# Design review: a minibinder for an archaeal AsnC/Lrp protein

The target was an archaeal transcription regulator, an AsnC/Lrp ligand binding domain-containing protein.

Target sequence: MRRLELMELSGSVKAVLHLFVESGKLEDVCERLAKLPQTLDVYEVTGEYDIIAIIAVSSVEELRKFTSKVLPSVEGVKSSVTSVILHTHKRNGVETWE

Starting binder: SRLRLRYRISLVARIDGTEVRYRVEMDEKEVRIRVEMEGFSDVLRFPFPDDYTEEERLLFLQEAIEMLGDGEFDDVEFEEEEEEQ

Backbone model:
Amino acid sequence: MRRLELMELSGSVKAVLHLFVESGKLEDVCERLAKLPQTLDVYEVTGEYDIIAIIAVSSVEELRKFTSKVLPSVEGVKSSVTSVILHTHKRNGVETWE
Amino acid sequence: SRLRLRYRISLVARIDGTEVRYRVEMDEKEVRIRVEMEGFSDVLRFPFPDDYTEEERLLFLQEAIEMLGDGEFDDVEFEEEEEEQ
């Protein structure tokens, strides 16, 4: 089995987006992100980045398409660092073992 | 100590009329795909499981490069580079 396919065994590829946005665009970006079908969570945060979002897509190729088409189309997003999630240990206060 | 090789493969593609540059890199912890276009950038981080050997990391890198080569692009041109950091 290809290593990238191992990341897809749970039926989806999940990732953490760390977003930096244009001044004055934060609320609009959050609202747009929250309406995307791929988005599981959107948080305004303090620190180096402005937004943390959790997304799920059906494959690594769909992740590539998301970062090259969907995310750039959200007006006000300047850049992202997208970390693929290997395993979820706990979600919404409930431990997971999937 | 042993030289840590960092591989860099660059791909320039068109997606819906927009030029996108992908650059694939690797270190001991992850494969990174840098995405650059006008007014936007991203870095996709694909971490290795903790127990990967160097051979397994290189196979993973090769899979990432193959995935990009198989992507849906309007146009594509590959640039192969080997760099030491």

All structures, and the effect of each replacement, were inferred by computation rather than measured.

Variant 1. Changing binder tyrosine 52 to phenylalanine, phenylalanine 60 to leucine and leucine 68 to arginine brought a steep decline in predicted affinity from the starting design. Tyr52 had rested against target Arg3, Phe60 against target Arg3, Leu4 and Met7, and Leu68 against target Arg64. The variant could not be placed reliably. Repulsion between the new arginine and target Arg64 was plausible, but no replacement was tested alone.

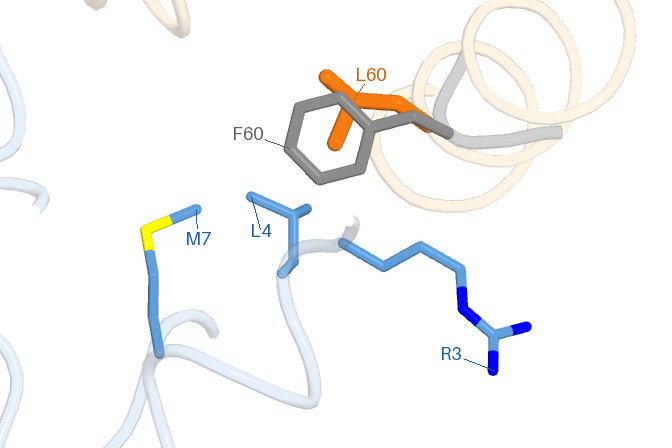
Binder phenylalanine 60 (old side chain, gray) to leucine (new, orange), with target Arg3, Leu4 and Met7 (blue). Only one of the repeated predictions is pictured each time, with dashes for its possible hydrogen bonds; the text follows the consensus of the predictions, so the two can differ.

Variant 2. The methionine 37 to glutamine variant was predicted to lose affinity. Methionine had lain against target Ser68 and Pro72; glutamine kept the proline contact and hydrogen-bonded to the serine's backbone. That bond may not have repaid the cost of burying a polar group, and binder Glu72 also lost its bonds to target Glu61 and Lys65.

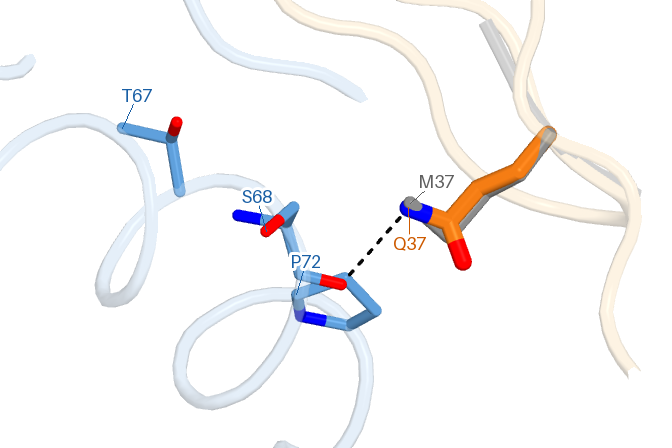
Binder methionine 37 to glutamine, with target Thr67, Ser68 and Pro72.

Variant 3. Next to the starting design, the arginine 45 to tyrosine variant was modelled as binding worse. Both residues touched target Val81 and paired through the backbone with target Thr82 and Val84, so local contacts did not explain the decline. Farther away, binder Glu72 lost its backbone hydrogen bond to target Glu61.

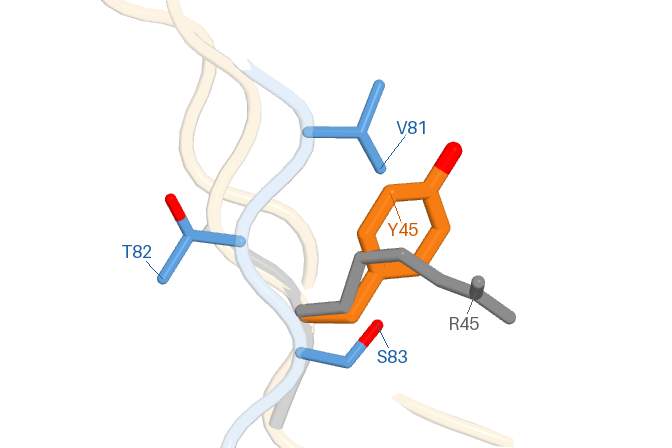
Binder arginine 45 to tyrosine, with target Val81, Thr82 and Ser83.

Variant 4. With methionine 67 changed to glutamate, affinity was expected to decrease. Methionine had leaned on target Val60, whereas glutamate only grazed Val60 and Leu4, nonpolar neighbors that probably suited a charge poorly. Binder Glu63 also lost its hydrogen bonds to the backbone of target Arg3 and Leu4.

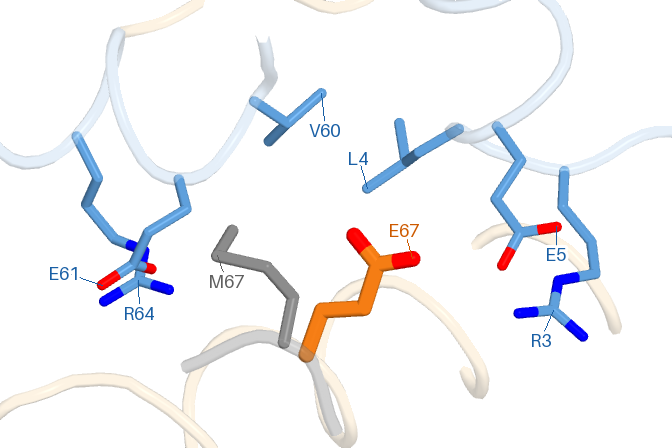
Binder methionine 67 to glutamate, with target Leu4, Val60 and Glu61.

Variant 5. Changing tyrosine 22 to methionine weakened predicted binding. Tyrosine had lain along target Arg64 and hydrogen-bonded to it and to target Ser68. Methionine, lacking both ring and hydroxyl, held no lasting contact, and a new salt bridge from binder Glu72 to target Lys69 apparently did not compensate.

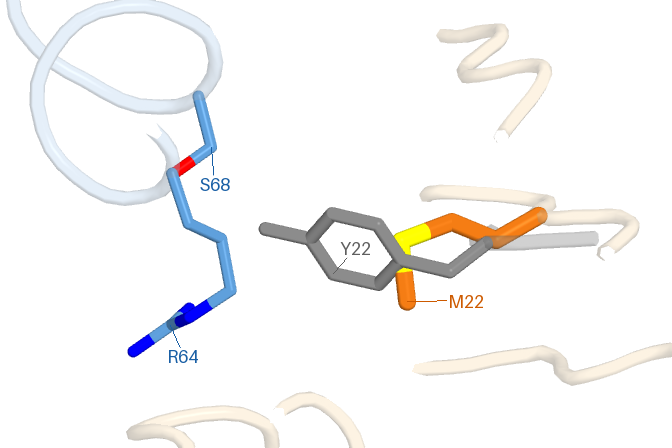
Binder tyrosine 22 to methionine, with target Arg64 and Ser68.

Variant 6. Tyrosine 22 to phenylalanine, phenylalanine 40 to glycine, leucine 44 to arginine and glutamate 63 to lysine together gave a large decline in computed affinity. No dependable complex emerged. Glycine removed a ring that had met target Leu71, Pro72, Val77 and Ser79, and lysine put a positive charge where glutamate had adjoined target Arg2 and Arg3. Any of the four replacements could have contributed.

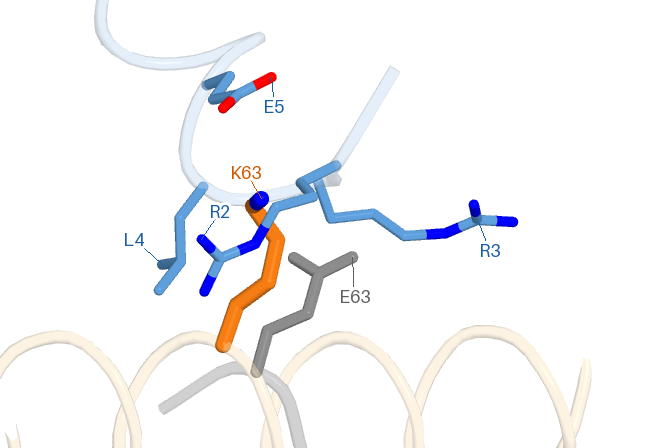
Binder glutamate 63 to lysine, laid onto the earlier design's pose, with target Arg2, Arg3 and Leu4.

Variant 7. The variant combining tyrosine 22 to arginine, serine 41 to phenylalanine, arginine 45 to glutamate and glutamate 63 to aspartate was predicted to lose much affinity. Its position on the target was uncertain. Binder Arg22 may have repelled target Arg64, and the shorter Asp63 may have fallen short of the backbone of target Arg3 and Leu4.

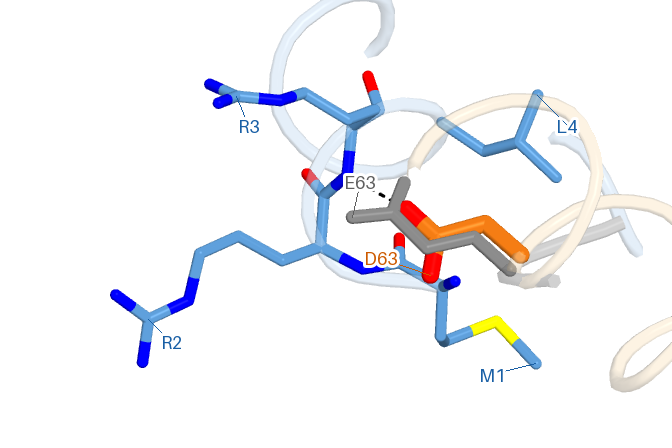
Binder glutamate 63 to aspartate, with target Arg2, Arg3 and Leu4.

Variant 8. Next to the starting design, the variant with arginine 45 to isoleucine, glutamate 56 to arginine and phenylalanine 73 to tyrosine was modelled as binding better. Ile45 kept the strand pairing and the contact with target Val81, Tyr73 stayed against target Arg64, and Arg56 had no stable partner. Isoleucine generally suits strands, but the contacts did not explain the gain, and binder Glu63 and Glu72 even lost hydrogen bonds. All three replacements were carried forward.

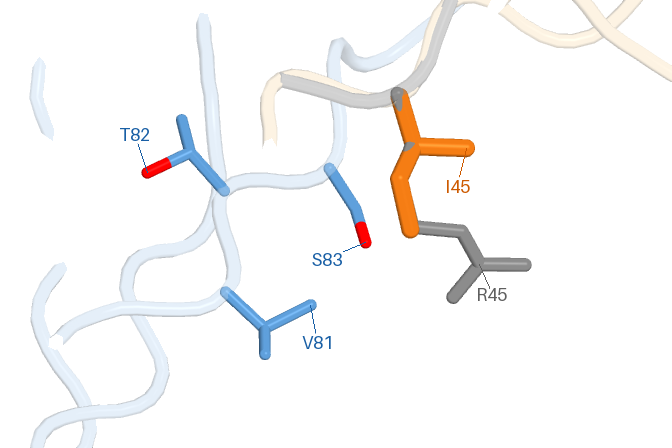
Binder arginine 45 to isoleucine, with target Val81, Thr82 and Ser83.

Variant 9. With tyrosine 22 changed to histidine, isoleucine 45 to leucine, methionine 67 to tyrosine and glutamate 72 to lysine, affinity was expected to fall far below that of the best design so far. Leu45 preserved the existing contacts, but His22 and Lys72 held none, and Tyr67 met target Glu61 and Arg64 instead of Val60. Losing the Tyr22 hydrogen bonds probably contributed, as in variant 5.

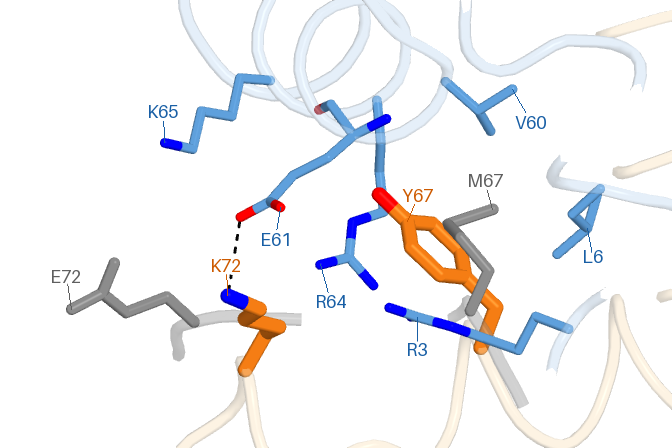
Binder methionine 67 to tyrosine and glutamate 72 to lysine, with target Val60, Glu61, Arg64 and Lys65.

Variant 10. Changing isoleucine 15 to glutamate improved predicted binding. Isoleucine had simply rested against target Lys69, whereas glutamate formed a salt bridge with target Arg64 and a hydrogen bond with target Ser68. A carboxylate seemed the better match for this basic, polar helix face. Binder Asp42 also gained a hydrogen bond to target Thr67, and Glu15 was kept.

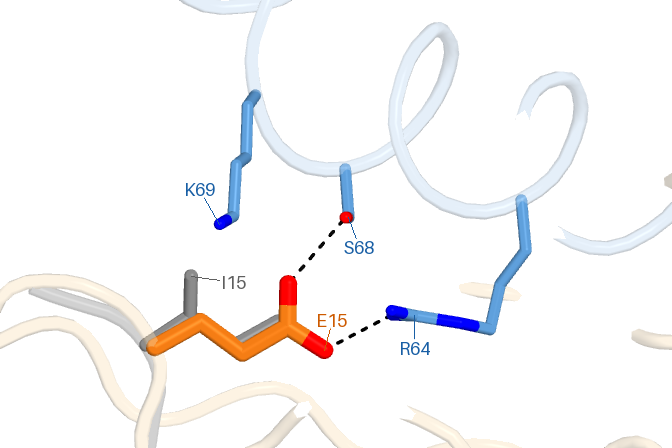
Binder isoleucine 15 to glutamate, with target Arg64, Ser68 and Lys69.

Variant 11. Aspartate 42 to asparagine, arginine 56 to glutamate and glutamate 72 to serine brought a sharp decline in computed affinity from the best design so far. Asn42 still bonded to target Ser80 and Thr82 but lost the hydrogen bonds to Thr67 and the Thr82 backbone. Ser72 gave up the bonds to target Glu61 and Lys65, and binder Glu15 and Tyr22 lost theirs to target Ser68. Together these losses apparently outweighed a new salt bridge from Glu56 to target Arg3, which replaced one from Arg56 to target Glu5.

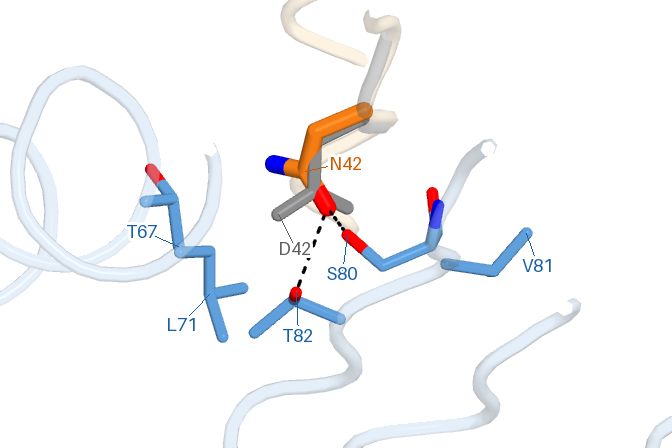
Binder aspartate 42 to asparagine, with target Thr67, Ser80 and Thr82.

Variant 12. The variant with tyrosine 22 to methionine, phenylalanine 46 to valine and leucine 68 to valine was predicted to lose a great deal of affinity. It had no trustworthy bound structure. Met22 had already been unfavorable alone, and Val46 was probably too small to cover target Leu6, Val60, Leu63 and Val84 as the ring had.

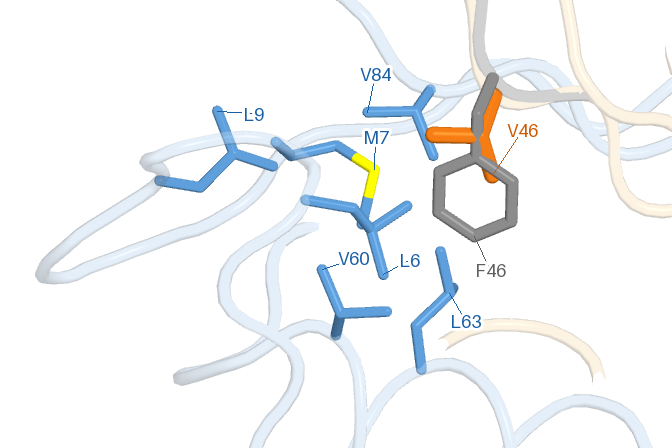
Binder phenylalanine 46 to valine, with target Leu6, Val60, Leu63 and Val84.

Variant 13. Next to the best design so far, the variant with aspartate 16 to glutamate, phenylalanine 46 to lysine and phenylalanine 48 to glutamine was modelled as binding far worse. Its placement was unresolved. Asp16 had formed a salt bridge with target Lys69, and Phe48 had only brushed target Leu86. Putting lysine into the nonpolar site of binder Phe46 was the likeliest cause, though not an isolated one.

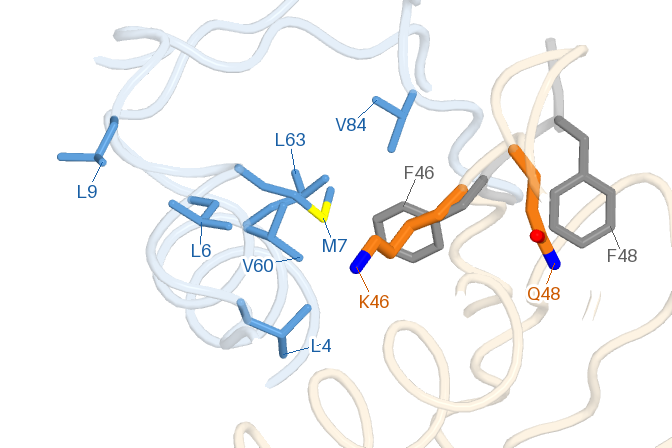
Binder phenylalanine 46 to lysine and phenylalanine 48 to glutamine, with target Leu6, Val60, Leu63 and Val84.

Variant 14. With leucine 44 changed to glutamine, phenylalanine 46 to aspartate and phenylalanine 48 to tyrosine, affinity was expected to drop steeply. The binder shifted: Asp46 paired with target Arg64 in place of the ring's nonpolar contacts, Gln44 traded target Thr67 for Leu63, and Tyr48 stayed clear. Binder Glu15 and Asp16 lost their salt bridges, suggesting that the new charge pair came at the expense of the wider interface.

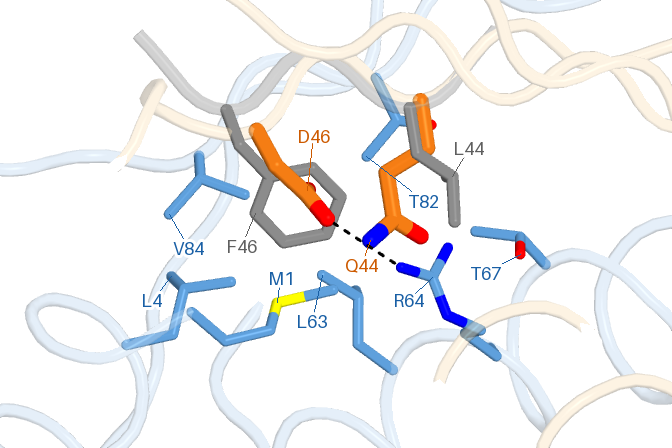
Binder leucine 44 to glutamine and phenylalanine 46 to aspartate, with target Leu63, Arg64, Thr82 and Val84.

Variant 15. Changing valine 43 to isoleucine, isoleucine 45 to lysine, leucine 59 to glutamate and alanine 64 to leucine improved predicted binding. Ile43 and Lys45 maintained the strand pairing, and the lysine lay against target Val81. Glu59 had no stable partner, while binder Leu64 lightly reached target Leu4 and Val60. Binder Pro47, Pro49 and Phe60 gained contacts with target Arg3, so a closer fit there may have helped, though no single replacement could be credited. All four were kept.

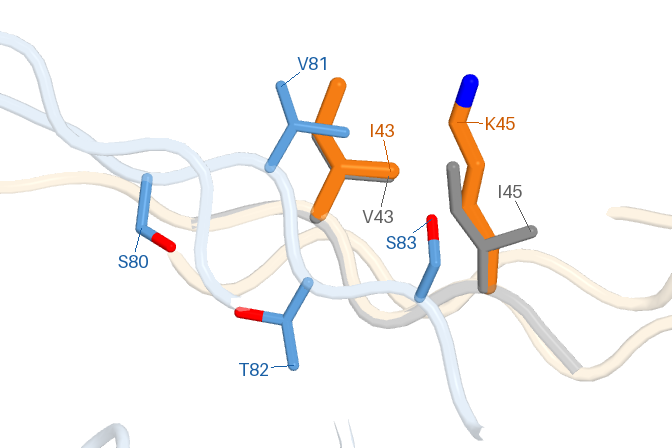
Binder isoleucine 45 to lysine and valine 43 to isoleucine, with target Ser80, Val81, Thr82 and Ser83.

Variant 16. Serine 41 to glutamine produced no real departure in predicted affinity from the best design so far. Glutamine retained the backbone pairing with target Ser80 but not with Lys78. The side chain may have mattered little because this position bonded through its backbone. Serine was retained.

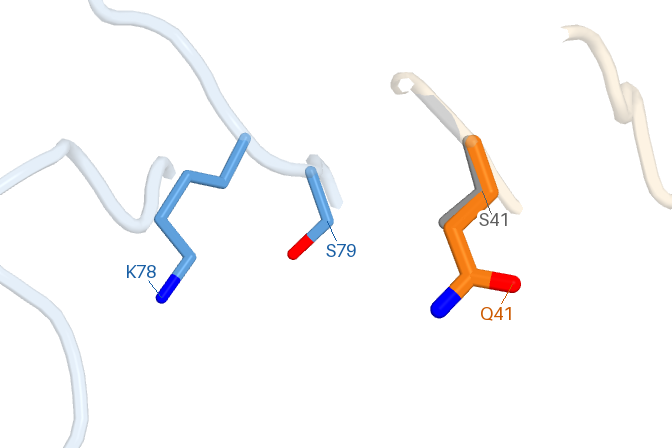
Binder serine 41 to glutamine, with target Lys78 and Ser79.

Variant 17. The variant with proline 47 to tyrosine, phenylalanine 48 to glutamate and proline 49 to alanine was predicted to lose affinity heavily. Tyr47 only skimmed target Val84 and Leu86, where proline had sat closely. All three positions lost touch with target Arg3, as did binder Phe60. The rigid prolines may have held this segment in shape.

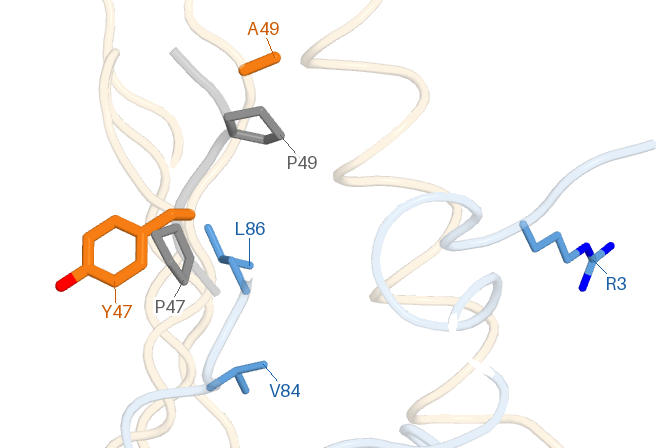
Binder proline 47 to tyrosine and proline 49 to alanine, with target Arg3, Val84 and Leu86.

Variant 15 was the best overall, with a confidently modelled interface and far better predicted binding than the start. It differed from the starting binder at Glu15, Ile43, Lys45, Arg56, Glu59, Leu64 and Tyr73.

Final binder: SRLRLRYRISLVAREDGTEVRYRVEMDEKEVRIRVEMEGFSDILKFPFPDDYTEERRLEFLQELIEMLGDGEYDDVEFEEEEEEQ

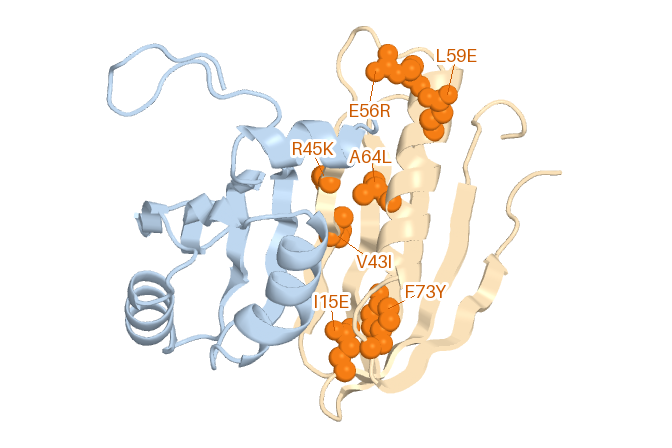
The final complex, with the target pale blue, the binder pale orange and side chains that differ from the start as orange spheres.

The predictions favored a binder strand, residues 41 to 45, paired with the target backbone from Lys78 to Val84, with binder Asp42 bonding to target Ser80 and Thr82. Around it they favored nonpolar binder side chains: Met37 and Phe40 by target Pro72, Phe46 on target Val60, Leu63 and Val84, and Met67 by target Val60. The target's Arg64, Lys65, Ser68 and Lys69 were best met by binder Tyr22 and acidic residues at 15, 16 and 72. Its N-terminal segment suited binder Pro47, Pro49, Phe60 and Glu63.

Single replacements argued against glutamine at binder position 37, glutamate at 67, methionine at 22 and tyrosine at 45. The predictions also disfavored shrinking or charging binder Phe46, removing the prolines at 47 and 49, and placing positive charges opposite the target's arginines, although that evidence came only from combined replacements.